# Editing a nanobody against a bacterial cytochrome c

The starting design was a 117-residue nanobody, modelled against cytochrome c from a Saprospiraceae bacterium. All structures and binding effects here were computed, and experiments might tell a different story.

Target: MNKILSFIIVLSLLNSCNYVNYQQGQDLYKTNCATCHMPDGSGVNELYPSLNNLDQNSFNLSEMPCIIRNGLGNELSLIQMSGLEHLSEVEINNIVNYVLNDMNNLSLEFTIQQTEETLKDCSE

Starting design: QVQLQESGGGLVEAGGSLRLSCLGSGLTSGVVVFGWFRQAPGKEREFVASINAESGATNYADSVKGRFTISRDNAKNTVYLQMSSLKPEDTAVYYCAGESLFGSQVWGQGTQVTVSS

A model of the two together, with the target as the first chain:
């Protein structure tokens, strides 16, 4: 009885950890992104494009880590976004996976290694 | 691949009007913002106006607010810049641009606008 109950508790804890894959990314999005892009990713018509209507076929989604780190835009850009240079590679990876997979249901998981490699090659 | 072609430039007297057109060809579904830039002789290229491809929301440089209007006709895949109350300082090559969500850009080759005093 106690051994079986202990085994069930341990298995339940492991399953709970698997179900929280995007929690850290969601919290980071709310703290760092939602002021401009809104909590639901809807954006603001004049200034901030929506992030909740991404199309895998229409975008180079692999550039998202560099955009988060360095921002977008110079004097010749139509879209301006300040970079979040204080975020770590892991934090950026969590935001990317939250936006792509929870917010947009794209099923495009980025590994930490993919995010790190992308961040090494960012243009300045 | 998206390609942009401007037309409608020319010579106009101060106080006059012109409408520039920017025809898009190819697949434009990845472009989220269209805009106009201009480059006067001896100056850097500068922002003029933009339009959000989804919402139609517009933005303008302070120097053209109230005089220029950007618009888009989705059926013709064309962006317009209606210029009114033109001044000699509006003389420039005008460039159309499109930009994806992640900052990739496409540019037209430009059209000359000359405003005589």

Numbering runs sequentially along each chain, without an antibody scheme.

The nanobody sat mostly on target loops. Its framework residues Phe37, Arg45 and Phe47, with Val33 of CDR1, covered the target's Leu76, Leu78 and Ile79, while its Glu44 lay near the like-charged target Glu75. In CDR2, Ala57 rested against target Glu46.

In CDR3, Glu99 hydrogen-bonded to the backbone of target Leu78 and Ile79, and Gln105 to that of Leu76. Leu101 lay against target Pro49 and Phe59, and Phe102 reached from Phe59 and Asn60 to the helical Leu61, Met64 and Ile67.

## Step 1: p.Gly103Ser

The CDR3 edit p.Gly103Ser was expected to reduce affinity relative to the starting design. Gly103 had only grazed target Leu72, yet with serine the nanobody could not be placed reliably. Glycine may have allowed a tight fit or an unusual backbone bend.

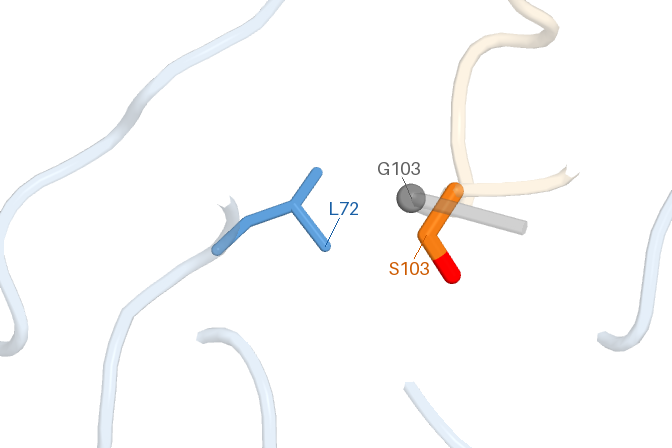
The p.Gly103Ser edit near target Leu72, with the old residue gray, the new one orange and the target blue. The close-ups each come from a single predicted structure, whose polar contacts are dashed; some don't hold up in repeat predictions, and the text doesn't count them.

## Step 2: p.Gly103Thr

With p.Gly103Thr, the design was also expected to be a weaker binder. The light touch on target Leu72 again gave way to an uncertain pose. Threonine branches close to the backbone and would plausibly worsen any crowding. The starting design remained the running best.

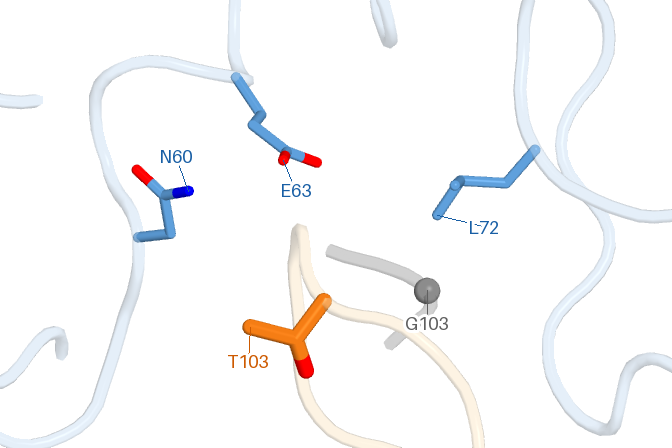
The p.Gly103Thr variant laid onto the earlier pose, with target Asn60, Glu63 and Leu72.

## Step 3: p.Gly35Leu and p.Glu99His

Together, p.Gly35Leu in CDR1 and p.Glu99His in CDR3 were expected to reduce affinity, and both were dropped. Gly35 had skimmed target Leu78, while Glu99 had packed along Ser77 to Ile79 and bonded to the backbone there. No dependable pose emerged. Added bulk or lost hydrogen bonds could have been responsible, but neither edit was tried alone.

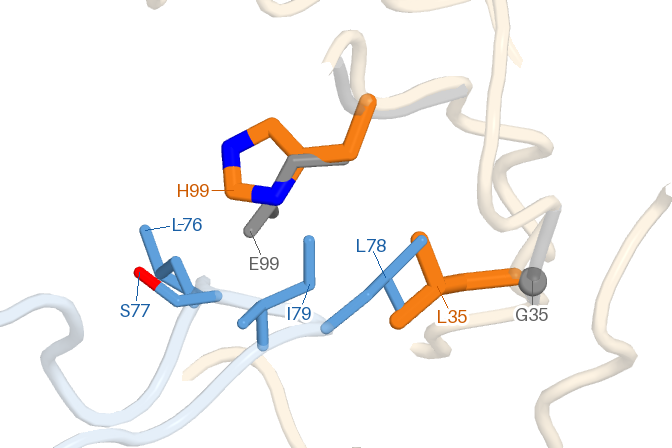
The p.Gly35Leu and p.Glu99His variant laid onto the earlier pose, with target Leu76 to Ile79.

## Step 4: p.Ser29Asp

In CDR1, p.Ser29Asp was expected to leave affinity about the same. Ser29 had brushed target Ser58, and aspartate found no lasting partner, suggesting that little depended on this contact. Serine stayed.

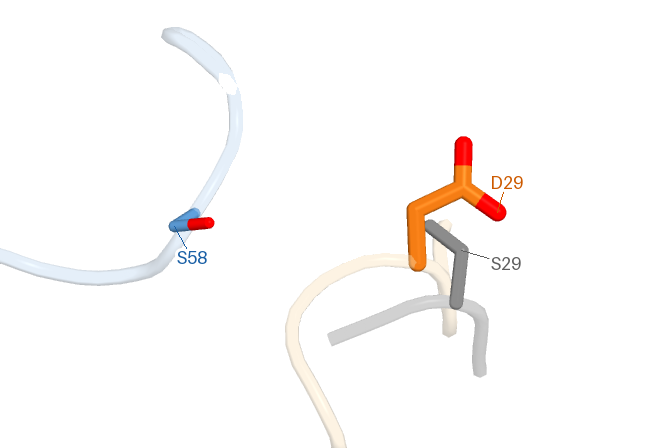
The p.Ser29Asp edit beside target Ser58.

## Step 5: p.Leu101Gln

The CDR3 edit p.Leu101Gln gave a comparable predicted binder and was not kept. Glutamine held on to target Pro49 but exchanged Phe59 for Leu54. The binder's Ser100 and Ser104 picked up Phe59, and its Phe102 gained Leu54, perhaps compensating for the more polar side chain.

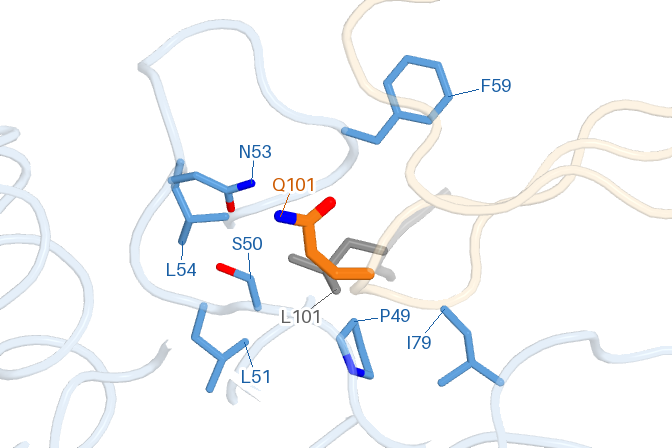
The p.Leu101Gln edit among target residues including Pro49, Leu54 and Phe59.

## Step 6: p.Val33Ala and p.Gly56Asn

Pairing p.Val33Ala in CDR1 with p.Gly56Asn in CDR2 was expected to enhance affinity, and this became the running best. Ala33 kept target Leu78 but released Ile79, which the binder's Val32 took up. Position 56 had no persistent contact before or after. The smaller alanine may have let CDR1 resettle, though neither edit could be credited separately.

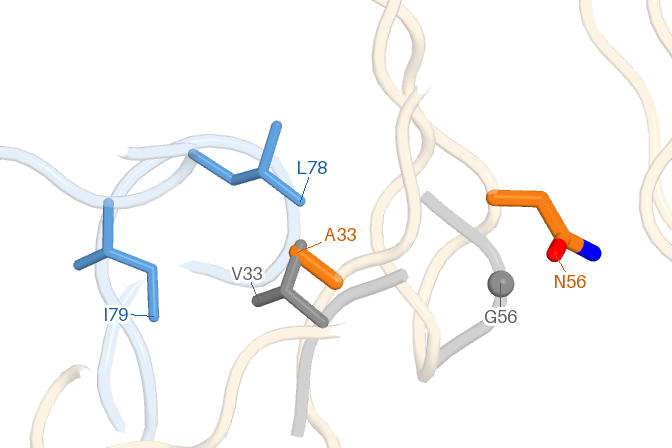
The p.Val33Ala and p.Gly56Asn edits, with target Leu78 and Ile79.

## Step 7: p.Asn52Ser

After p.Asn52Ser in CDR2, the design was expected to be a weaker binder than the running best. Asn52 had hydrogen-bonded to the backbone of target Asn45, whereas the shorter serine rested against Glu46. That arrangement apparently suited the loop less well, and the edit was discarded.

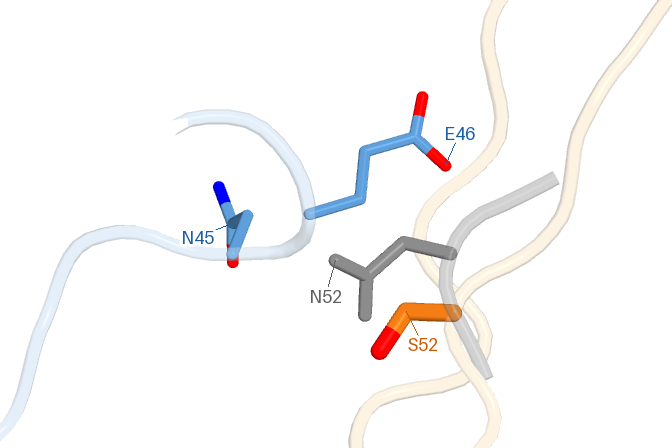
The p.Asn52Ser edit beside target Asn45 and Glu46.

## Step 8: p.Ser104His

The CDR3 edit p.Ser104His was expected to enhance affinity greatly and was carried forward. Ser104 had lacked a steady partner, but histidine packed against and hydrogen-bonded to target Glu63, which the binder's Phe102 now touched too. Histidine reaches farther than serine and can donate a hydrogen bond to a carboxylate, probably anchoring CDR3 to the helix.

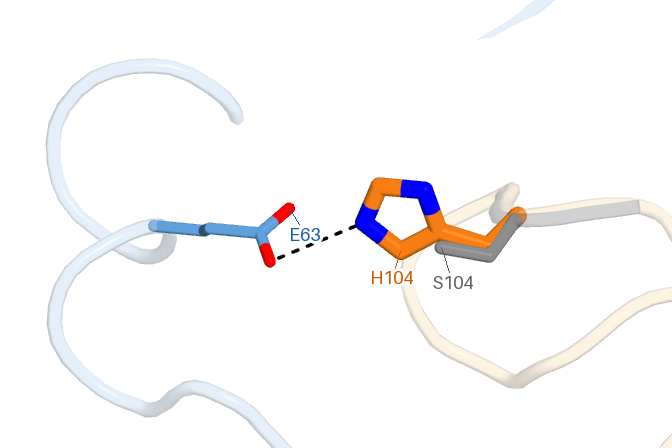
The p.Ser104His edit beside target Glu63.

## Step 9: p.Ala57Ile

Little change in affinity was expected from p.Ala57Ile in CDR2. Both residues lay against target Glu46, and the extra hydrocarbon presumably gained little beside a charged neighbour. Alanine was retained.

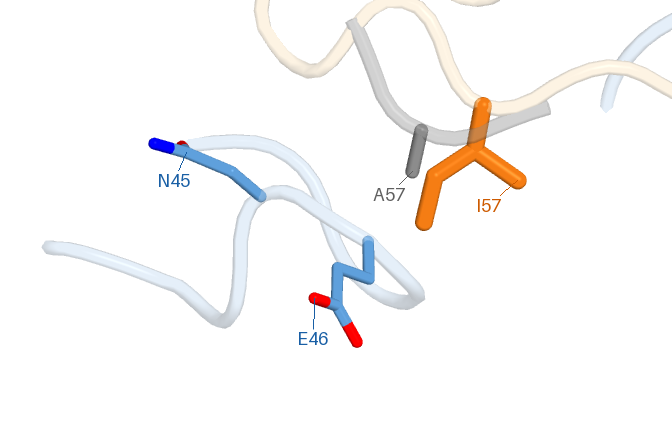
The p.Ala57Ile edit near target Asn45 and Glu46.

## Step 10: p.Asn52Gly

The CDR2 edit p.Asn52Gly was expected to make a stronger binder, and it joined the running best. Glycine gave up the bond to target Asn45 and only grazed Glu46. Around it, the binder's Val32 gained Pro49, its Ala33 gained Glu46, and its Ala57 shifted from Glu46 to Asn45.

Serine had lost the same bond and fared worse, so that bond could not explain both results. Removing the side chain entirely may have let the neighbours settle closer.

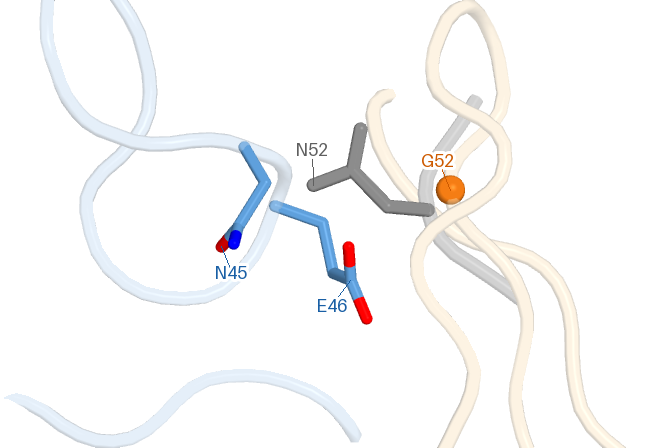
The p.Asn52Gly edit beside target Asn45 and Glu46.

## Step 11: p.Leu101Phe

In CDR3, p.Leu101Phe was expected to reduce affinity sharply and was rejected. Phenylalanine kept leucine's contacts with target Pro49, Leu51 and Phe59 and added Leu54, but the binder's Val32 lost Pro49. The contacts alone did not explain so large a drop. Since flexible glutamine had been tolerated earlier, the rigid ring may have been too bulky.

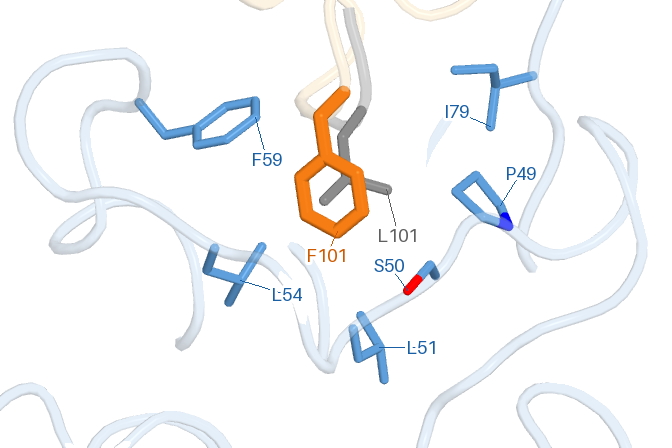
The p.Leu101Phe edit among target residues including Pro49, Leu51, Leu54 and Phe59.

## Step 12: p.Gly103His

The p.Gly103His variant was expected to be a much weaker binder, so glycine stayed. As with serine and threonine, replacing the CDR3 glycine beside target Leu72 left the pose unresolved. The position seemed to need glycine's small size or backbone freedom.

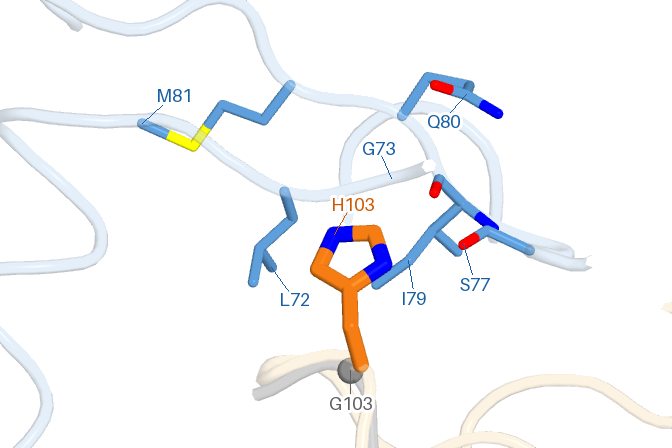
The p.Gly103His variant laid onto the earlier pose, with target residues including Leu72, Ser77 and Ile79.

## Step 13: p.Val32Phe and p.Ala57Ile

Combining p.Val32Phe in CDR1 with p.Ala57Ile in CDR2 was expected to reduce affinity, and neither was kept. Phe32 added target Glu46 to valine's Pro49 and Ile79, while position 57 moved from Asn45 to Glu46. The binder's Ala33 lost Glu46, its Ser55 lost Asn45 and its Leu101 lost Leu51.

Crowding was a plausible cause. Ile57 had been neutral alone, but that was before Gly52 arrived, so the blame could not be pinned on Phe32.

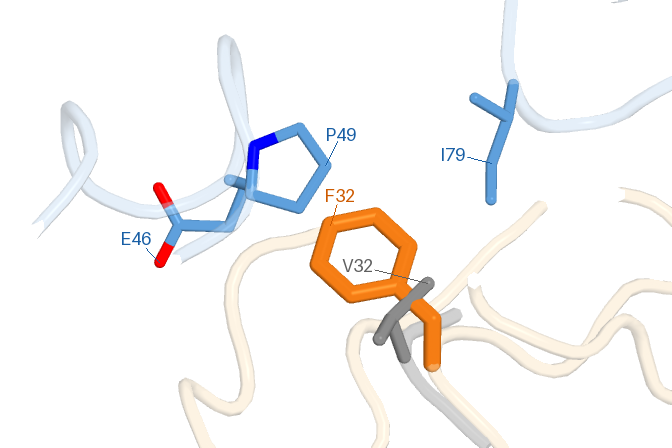
The p.Val32Phe edit with target Glu46, Pro49 and Ile79.

## Step 14: p.Ile51Val

With p.Ile51Val in CDR2, predicted affinity was essentially unchanged, and the running best stood. Isoleucine had only just reached target Glu46 and valine made no sustained contact, suggesting a minor role at the interface.

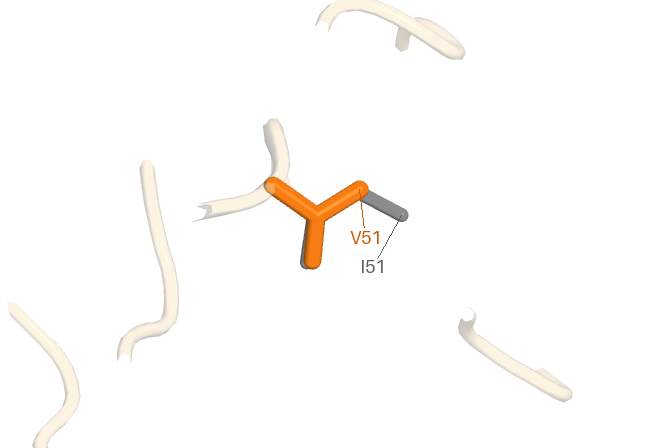
The p.Ile51Val edit, with no target residue close enough to draw.

## Step 15: p.Phe102Asn

A steep reduction in affinity was expected from p.Phe102Asn in CDR3, which was not adopted. Phe102 had spanned target Leu54, Phe59, Asn60, Leu61, Glu63, Met64 and Ile67. Asparagine packed only against Phe59 and hydrogen-bonded to Glu63, and the binder's Val32, Ala33 and Leu101 also lost contacts. The new bond apparently could not replace the ring's broad hydrophobic packing.

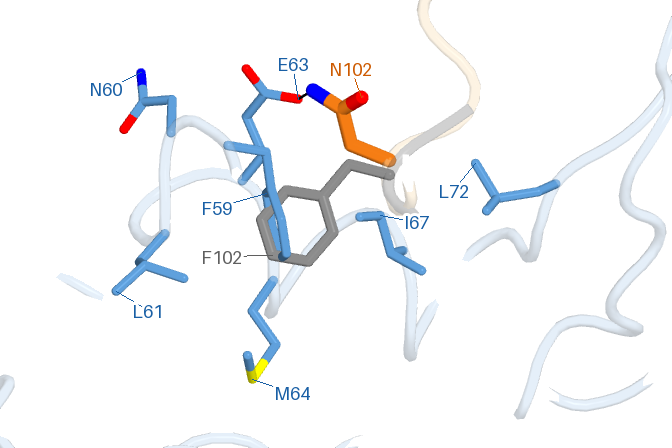
The p.Phe102Asn edit among target residues including Phe59, Glu63, Met64 and Ile67.

## The final design

The overall best came from step 10 and carried p.Val33Ala, p.Asn52Gly, p.Gly56Asn and p.Ser104His. It was expected to be a far stronger binder than the starting design, and its interface was modelled with confidence.

Final design: QVQLQESGGGLVEAGGSLRLSCLGSGLTSGVVAFGWFRQAPGKEREFVASIGAESNATNYADSVKGRFTISRDNAKNTVYLQMSSLKPEDTAVYYCAGESLFGHQVWGQGTQVTVSS

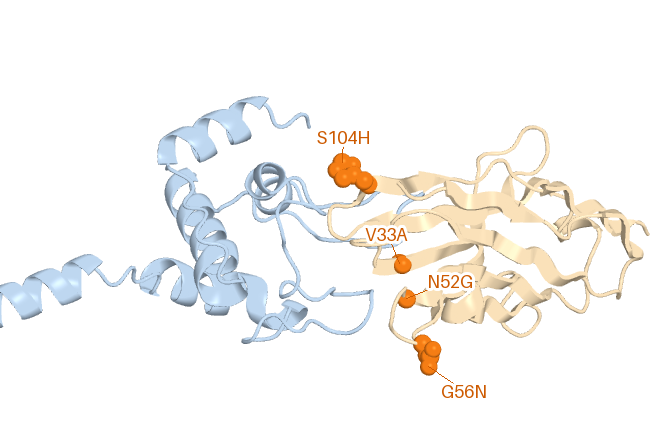
The final complex, with the target pale blue, the binder pale orange and side chains that differ from the start as orange spheres.

## What this target wants from a binder

The predictions favored a CDR3 with a large hydrophobic residue, Phe102, over the target's Phe59 and helix, and His104 bonding to target Glu63. They favored glycine at binder position 103 and a medium-sized, non-aromatic side chain at 101.

Along the target's Leu76 to Ile79, the favored design kept packing from binder Phe37, Arg45 and Phe47 and backbone bonds from Glu99 and Gln105, although none was tested individually. Near target Asn45 and Glu46, the predictions favored compact binder residues: Gly52 and, less certainly, Ala33 and Val32.

They argued against the side chains tried at binder position 103, phenylalanine at 101, asparagine at 102 and serine at 52, and against the paired enlargements at 35 and 99 or at 32 and 57.